A glutamate projects from a helix of the target, a DUF1652 domain-containing protein from Pseudomonadota, placing a negative charge beside a stretch of leucines and methionines. This helix and a neighbouring strand and loop form the site for a designed antibody Fv. All structures and binding outcomes described here are computational predictions, and none has been measured.

Target sequence: MYSKTELQRVLETAFLPSKCECGLAPNDSLSVKLINPSSGEIELYVASIPVSDLSTSRAIAQVVLSLKEQRDLMAQMTLSMRRLA

Starting design: VH: QVQLVQSGAEVKKPGSSVKVSCKASGGTLYLSIISWVRQAPGQGLEWMGGITQVRGTTNYAQKFQGRVTITADESTSTAYMELSSLRSEDTAVYYCARGPYVDDEGGYNLHNALPIWGQGTTVTVSS VL: QSALTQPASVSASPGQSITISCTGTSSDIGDGSGVSWYQQHPGKAPKLLIFDNSRRVSGVSHRFSGSKSGNTASLTISGLQAEDEADYYCASSASDGRVVFGTGTKVTVL

The predicted pose of the binder on its target:
């Protein structure tokens, strides 16, 4: 089992070169914010991902893939998270 | 690039059920909004319902409440729509569509913004 | 839940501009989450053009523009071209995430 600190560390390295700010959220969850390192623009923000969805290496990899796909979809739609943050 | 690939055409008798699949080829469903939209011949688009997998939530149009079930299998990246008690007026093309997940603080959401659509599945209900 | 109201058809000559209205309630449009617009050619899946009232999807022509005032959203197509002949749908969503489409507008290029 991964601690929240271990999960934060894993998530924060999974998106390089994008900066990932991974924080604590209510109900045993983590927040994830992906930031373009050149522009400082928010590429993606998810307020709450339950830690139960991050219980294995395979589950973590799947969530990371989903976050990357969502970031790419938002870029295609020219949607900025600035309005939401 | 993620694509939505739907199951093939179906011919059904009144009173039966149909289950249409929608596979996210080259991707996952976890942070997606997956909606199901149908279109009867010569008619407009009609939203049936949707699923937000990361939240474990489904939402159905009132018209279909009790007849439609939307599910997802994250291990196969496949969403499903099952419509029961079929009638002739259920003859339509059924689409799945995918949009970005955005946290809906203050009631704001992007559920109606669907950039990625499946090819459609024709369901014909006849006796 | 009622469909959003659109005109059944609109026609114009090439090079002209048209505007398609989409009218709902304050909960659907006025105070809603933002309106999307879709183009659909015969036999094809819908294509998202505009979302959040006025935001153009990447790759969509600048001839398409969207706006909202009160309970009415509008799609404007300027410089009308033959390939713009299609059906157009608006969509909105309530705060609970339920989506409603408009009744659809057939655009004919004369």
């Amino acid at each position: 089992m991964y601690s929240k600190t271990e999960l934060q560390r894993v998530l924060e390295t999974a998106f390089l070169p994008s900066k990932c700010e991974c924080g604590l959220a209510p109900n045993d969850s983590l927040s994830v914010k992906l930031i373009n390192p050149s522009s400082g623009e928010i590429e993606l923000y998810v307020a709450s991902i339950p830690v139960s969805d991050l219980s294995t290496s395979r589950a973590i990899a799947q969530v990371v893939l989903s976050l990357k796909e969502q970031r790419d979809l938002m870029a295609q739609m020219t949607l900025s998270m600035r309005r939401l943050a | 690039q993620v694509q939505l690939v739907q199951s093939g055409a179906e011919v059904k008798k009144p009173g039966s059920s149909v289950k249409v699949s929608c596979k996210a080829s080259g991707g996952t469903l976890y942070l997606s909004i997956i909606s199901w939209v149908r279109q009867a011949p010569g008619q407009g688009l009609e939203w049936m319902g949707g699923i937000t997998q990361v939240r474990g939530t489904t939402n159905y149009a009132q018209k279909f409440q009790g007849r439609v079930t939307i599910t997802a299998d994250e291990s196969t990246s496949t969403a499903y729509m099952e419509l029961s008690s079929l009638r002739s007026e259920d003859t339509a093309v059924y689409y799945c569509a995918r949009g970005p997940y955005v946290d809906d603080e203050g009631g704001y959401n992007l559920h109606n913004a669907l950039p990625i659509w499946g090819q459609g599945t024709t369901v014909t209900v006849s006796s | 839940q009622s469909a959003l109201t659109q005109p059944a058809s609109v026609s114009a000559s090439p090079g002209q501009s048209i505007t398609i209205s989409c009218t709902g309630t304050s909960s659907d449009i006025g105070d809603g989450s933002g309106v999307s617009w879709y183009q659909q050619h015969p036999g094809k899946a819908p294509k998202l053009l505009i979302f959040d009232n006025s935001r153009r999807v990447s790759g969509v022509s600048h001839r398409f523009s969207g706006s909202k005032s009160g309970n009415t959203a509008s799609l404007t197509i300027s410089g009308l071209q033959a390939e713009d002949e299609a059906d157009y749908y608006c969509a909105s969503s309530a705060s609970d995430g339920r989506v409603v489409f408009g009744t659809g507008t057939k655009v004919t290029v004369l």

Heavy- and light-chain residues carry the prefixes H: and L:, and target residues carry none. Numbering is sequential along each chain. Initially, CDR-H1 lies against the helix around S66 and the glutamate, E69. CDR-H2 reaches S48, while CDR-H3 and the light chain cover the region around M77. Each trial modifies the incumbent, the best design so far.

## Trial 1: H:101 and L:51

Substituting Y to P at position H:101 and F to D at position L:51 ranks far lower than the start. H:Y101 hydrogen-bonds through its backbone to Q70, and L:F51 rests against M77 and L79. The variant cannot be placed reliably. Proline may disturb the backbone bond, and aspartate probably suits the nonpolar patch poorly.

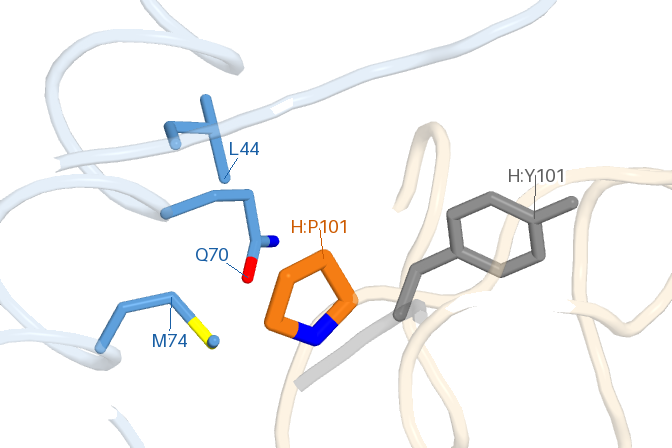
Y to P at position H:101, with the old side chain gray, the new one orange, and target residues L44, Q70 and M74 blue. These views use one predicted model apiece and draw its polar contacts as dashes; the text follows the consensus of the predictions, so the two can differ.

## Trial 2: H:98 and L:57

The design ranks lower with R to G at position H:98 and V to I at position L:57. Glycine removes the salt bridge from H:R98 to E69. L:I57 lies against M77 where valine only grazed Q76, but this apparently fails to compensate.

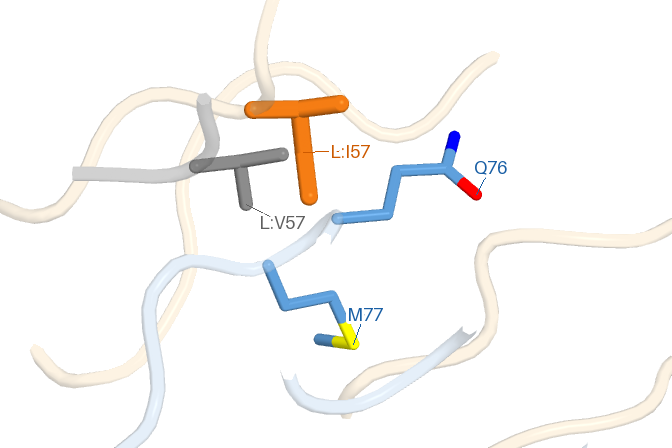
V to I at position L:57, beside Q76 and M77.

## Trial 3: H:28 and L:57

T to K at position H:28, with V to Q at position L:57, ranks far lower. H:T28 touches L65 and hydrogen-bonds to S66 and E69, whereas L:V57 is peripheral. No dependable pose emerges. Although lysine could pair with E69, it may be too long to reproduce threonine's close bonds.

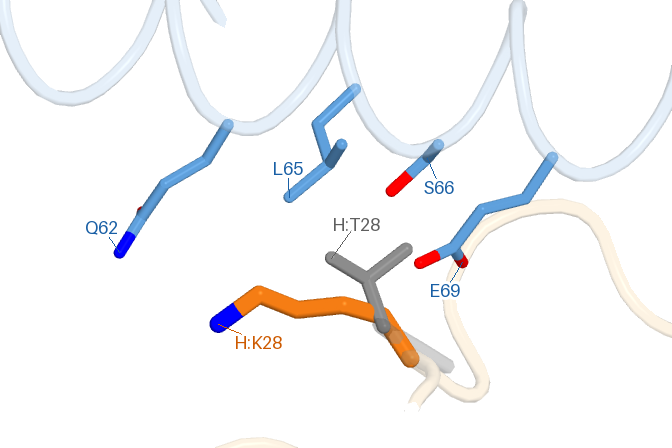
T to K at position H:28, near L65, S66 and E69.

## Trial 4: H:54 and H:108

Together, V to I at position H:54 and Y to F at position H:108 rank higher, and both enter the incumbent. The larger H:I54 just reaches V46, S48 and I49. H:F108 gives up tyrosine's contacts with R83 and L84, and L:R55 no longer sits near R83. Relief of that like-charge pairing may help, but neither substitution can be credited alone.

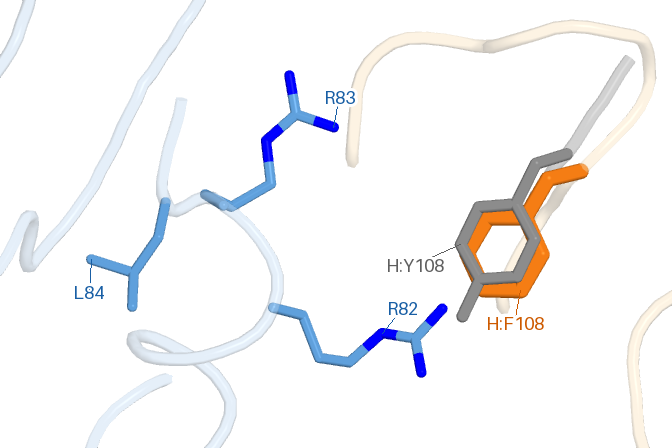
Y to F at position H:108, with R82, R83 and L84.

## Trial 5: H:55 and L:51

A far lower rank follows R to L at position H:55 and F to L at position L:51. Leucine cannot replace arginine's hydrogen bond to the S48 backbone, and it offers the M77 region less surface than phenylalanine. Either loss could matter, though the variant's placement is too uncertain to tell.

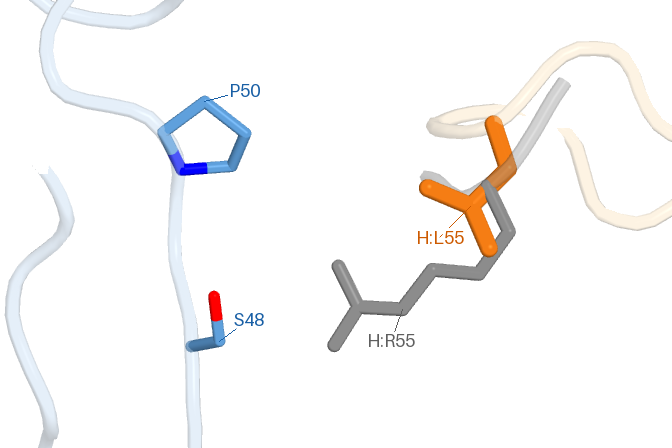
R to L at position H:55, near S48 and P50, with the variant laid onto the earlier design's pose.

## Trial 6: H:104 and H:115

With D to K at position H:104 and P to V at position H:115, the design ranks higher and becomes the incumbent. H:K104 only brushes Y45, while H:V115 keeps proline's contact with M77 but loses L73. Nearby, H:V102 gains L44, and H:D103 settles against Y45 with a backbone-to-backbone hydrogen bond. The pair may help CDR-H3 align with the target strand, outweighing losses such as the contact between H:V2 and E69.

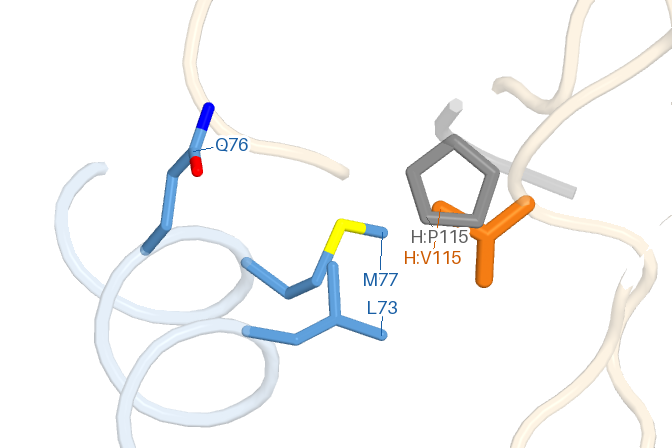
P to V at position H:115, with L73, Q76 and M77.

## Trial 7: H:27 and H:103

Combining G to H at position H:27 with D to L at position H:103 ranks far lower. Histidine increases contact with E69. H:L103 still touches Y45 but loses aspartate's hydrogen bonds to the Y45 and A47 backbones. H:V102 also leaves L44 and H:E105 no longer rests on K33, suggesting a wider loosening of the loop.

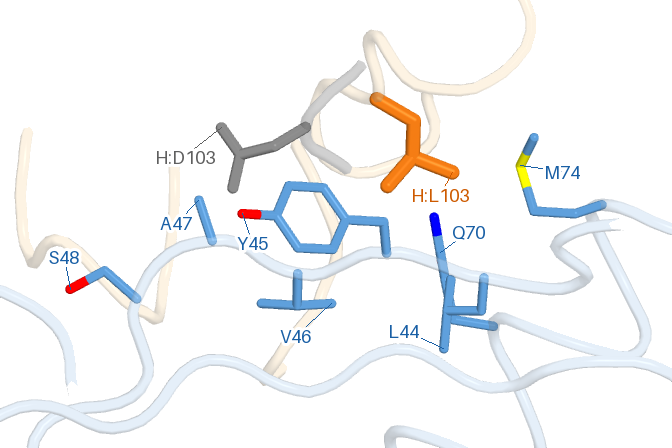
D to L at position H:103, alongside Y45, V46 and A47.

## Trial 8: H:31 and H:105

L to D at position H:31 and E to G at position H:105 leave the design ranked far lower. In the incumbent, H:L31 nestles among S66, L67 and Q70, and H:E105 forms a salt bridge with K33. The variant has no trustworthy pose, plausibly because it brings charge into a partly nonpolar site while deleting a charge pair elsewhere.

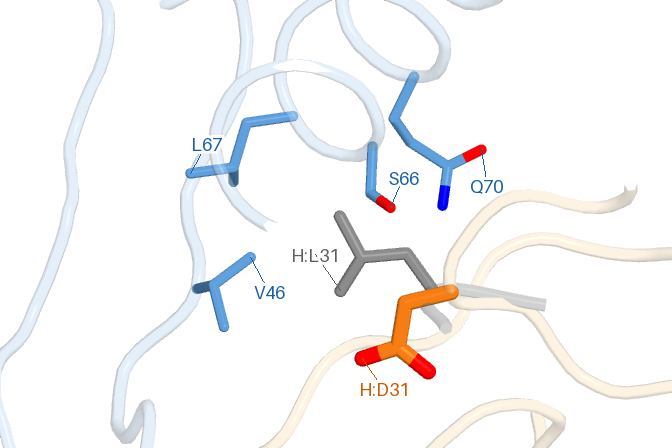
L to D at position H:31, near S66, L67 and Q70, with the variant laid onto the earlier design's pose.

## Trial 9: H:31 and H:110

The variant carrying L to F at position H:31 and L to Y at position H:110 ranks far lower. Phenylalanine extends to V46, I49 and V63, but H:T28 loses L65 and a hydrogen bond to E69, as though the ring displaces its neighbours. H:Y110 also forfeits leucine's contacts with M74 and M77.

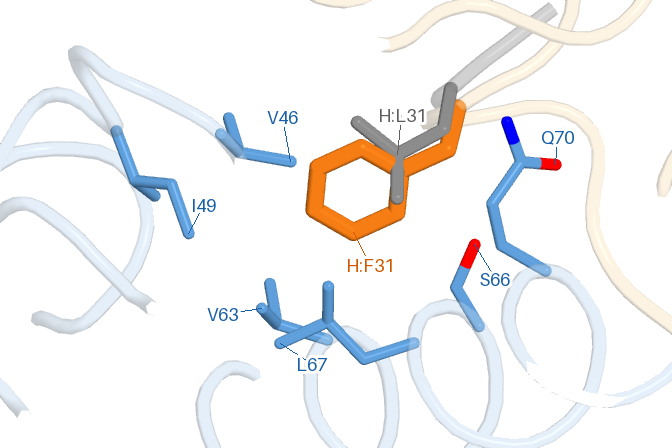
L to F at position H:31, among V46, I49, V63 and L67.

## Trial 10: H:26 and H:110

Introducing G to Q at position H:26 and L to Q at position H:110 lowers the rank. H:Q26, like glycine, only skims E69. H:Q110 loses M74 and M77, consistent with these methionines preferring an aliphatic partner. H:T28 also loses a hydrogen bond to E69, so the cause may be shared.

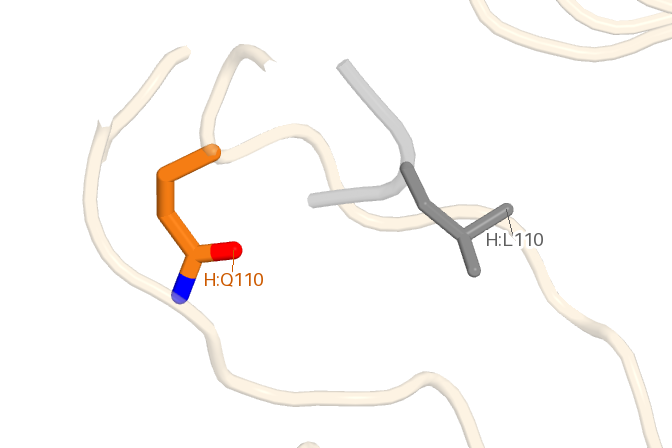
L to Q at position H:110, with the old binder laid onto the new pose and no target residue close enough to draw.

## Trial 11: H:108 and L:57

F to G at position H:108 and V to P at position L:57 rank about level with the incumbent, which is retained. Glycine loses the ring's contact with T78, and L:P57 stays marginal. Elsewhere, H:R98 gains a hydrogen bond to Q70 while H:E105 loses some packing. The ring appears dispensable here, though compensation is possible.

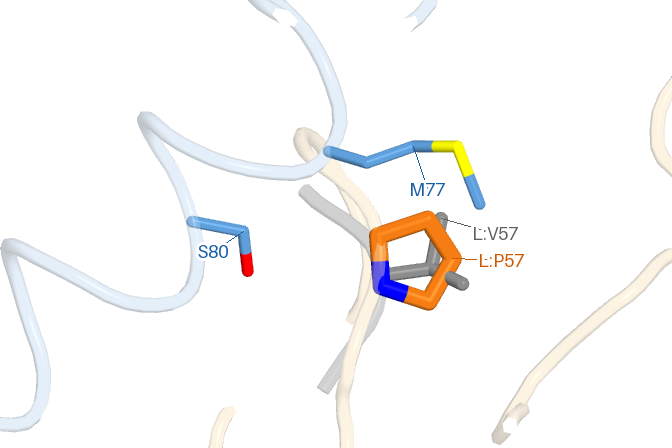
V to P at position L:57, near M77 and S80.

## Trial 12: H:103 and L:58

The design ranks far lower with D to L at position H:103 and S to N at position L:58. H:L103 has no stable contact with the target, and H:R55 lets go of S48. L:N58 touches Q76 and L79 but lacks serine's backbone bond to M77. Hydrogen bonds thus disappear on both sides of the site, which probably explains the decline.

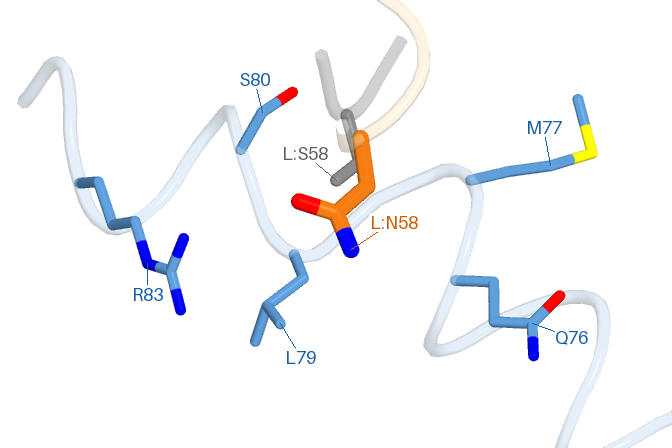
S to N at position L:58, with Q76, M77 and L79.

## Trial 13: H:31 and L:58

Pairing L to F at position H:31 with S to N at position L:58 ranks lower. Here asparagine preserves the backbone bond to M77. Phenylalanine again reaches V46, I49 and V63, while H:T28 loses L65 and a bond to E69, and H:Y30 loses S66. The same losses occur in trial 9, suggesting that the ring crowds CDR-H1.

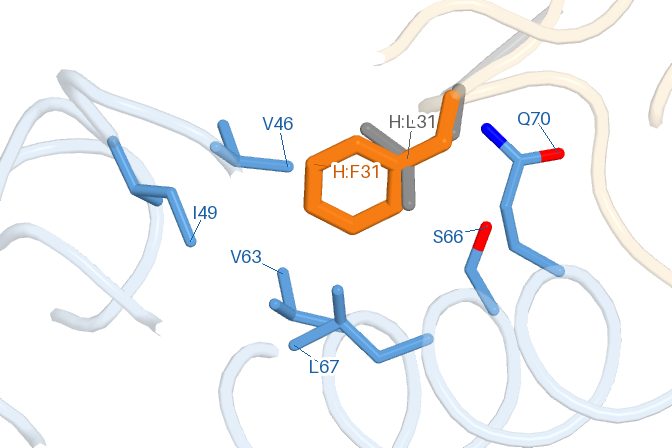
L to F at position H:31, with V46, I49, V63 and S66.

## Trial 14: H:102 and H:103

V to Y at position H:102, alongside D to L at position H:103, ranks far lower. Valine fits against L44, Q70 and M74, whereas tyrosine merely grazes L44 and Y45, perhaps because it is too bulky. H:L103 touches L44 but again lacks the hydrogen bonds to Y45 and A47.

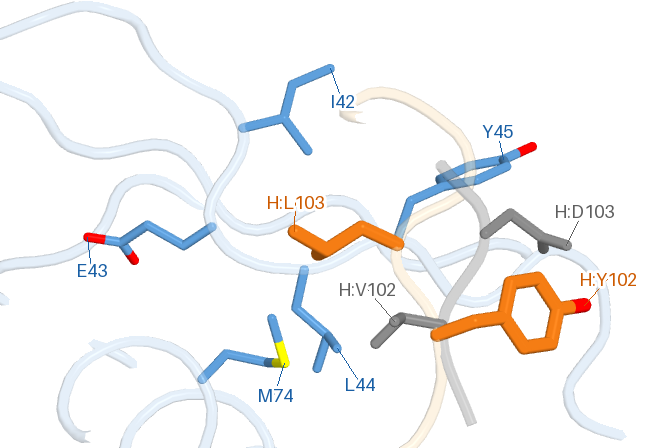
V to Y at position H:102 and D to L at position H:103, near L44, Y45 and M74, with the old binder laid onto the new pose.

## Trial 15: H:31 and L:58

After L to N at position H:31 and S to K at position L:58, the design ranks far lower. The original residues meet the helix around L67 and at M77, respectively, and the variant cannot be positioned with confidence. Asparagine, like aspartate, may be too polar for H:31, although lysine could also contribute.

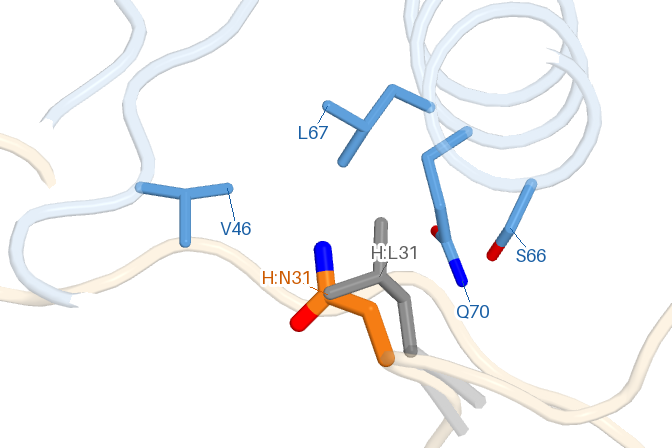
L to N at position H:31, beside V46, S66, L67 and Q70.

## Trial 16: H:26 and H:30

G to R at position H:26 and Y to L at position H:30 give a far lower rank. Arginine stays at the fringe of E69 without forming a salt bridge. H:L30 keeps V63 but loses tyrosine's hydrogen bond to D53 and its contact with S66, probably the more costly change.

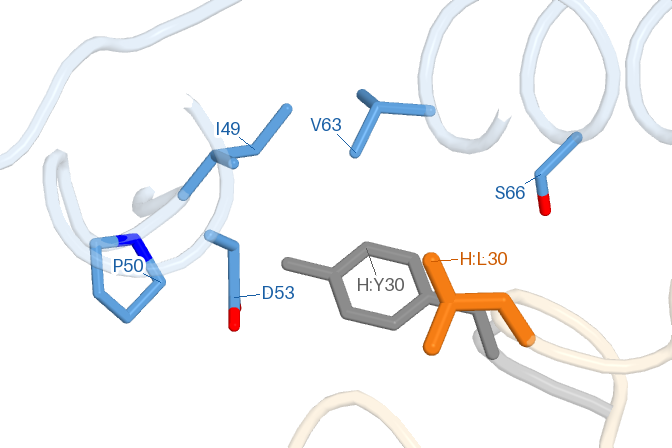
Y to L at position H:30, with D53, V63 and S66.

## What the predictions favor

The best design is that of trial 6, which ranks far higher than the start and has a moderately confident predicted interface. It carries V to I at position H:54, D to K at position H:104, Y to F at position H:108 and P to V at position H:115.

Final design: VH: QVQLVQSGAEVKKPGSSVKVSCKASGGTLYLSIISWVRQAPGQGLEWMGGITQIRGTTNYAQKFQGRVTITADESTSTAYMELSSLRSEDTAVYYCARGPYVDKEGGFNLHNALVIWGQGTTVTVSS VL: QSALTQPASVSASPGQSITISCTGTSSDIGDGSGVSWYQQHPGKAPKLLIFDNSRRVSGVSHRFSGSKSGNTASLTISGLQAEDEADYYCASSASDGRVVFGTGTKVTVL

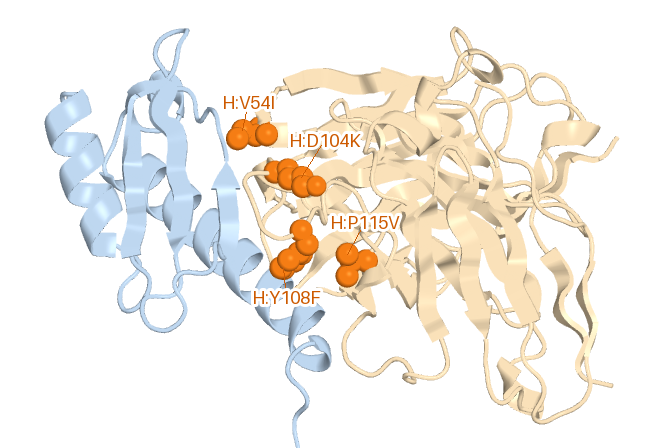
The final complex, with the target pale blue, the binder pale orange and side chains that differ from the start as orange spheres.

Because all substitutions come in pairs, preferences at single positions remain inferences. Along the helix, the predictions favor a small hydrogen-bonding side chain at H:28 for S66 and E69, a tyrosine at H:30 reaching D53, and a medium-sized aliphatic residue at H:31. Along the strand and loop, they favor compact H:V102 against L44, aspartate at H:103 bonding to Y45 and A47, acidic H:E105 opposite K33, and H:R55 at S48. Around M74 and M77, nonpolar H:L110, H:V115 and L:F51 supply the packing, supported by backbone bonds from H:Y101 to Q70 and from L:S58 to M77.

Predicted binding suffers in variants with polar or aromatic residues at H:31 or H:110, leucine at H:30 or H:103, lysine at H:28, or proline at H:101, so these are best avoided. The gains come from changes around the edges of the interface that leave its central residues in place.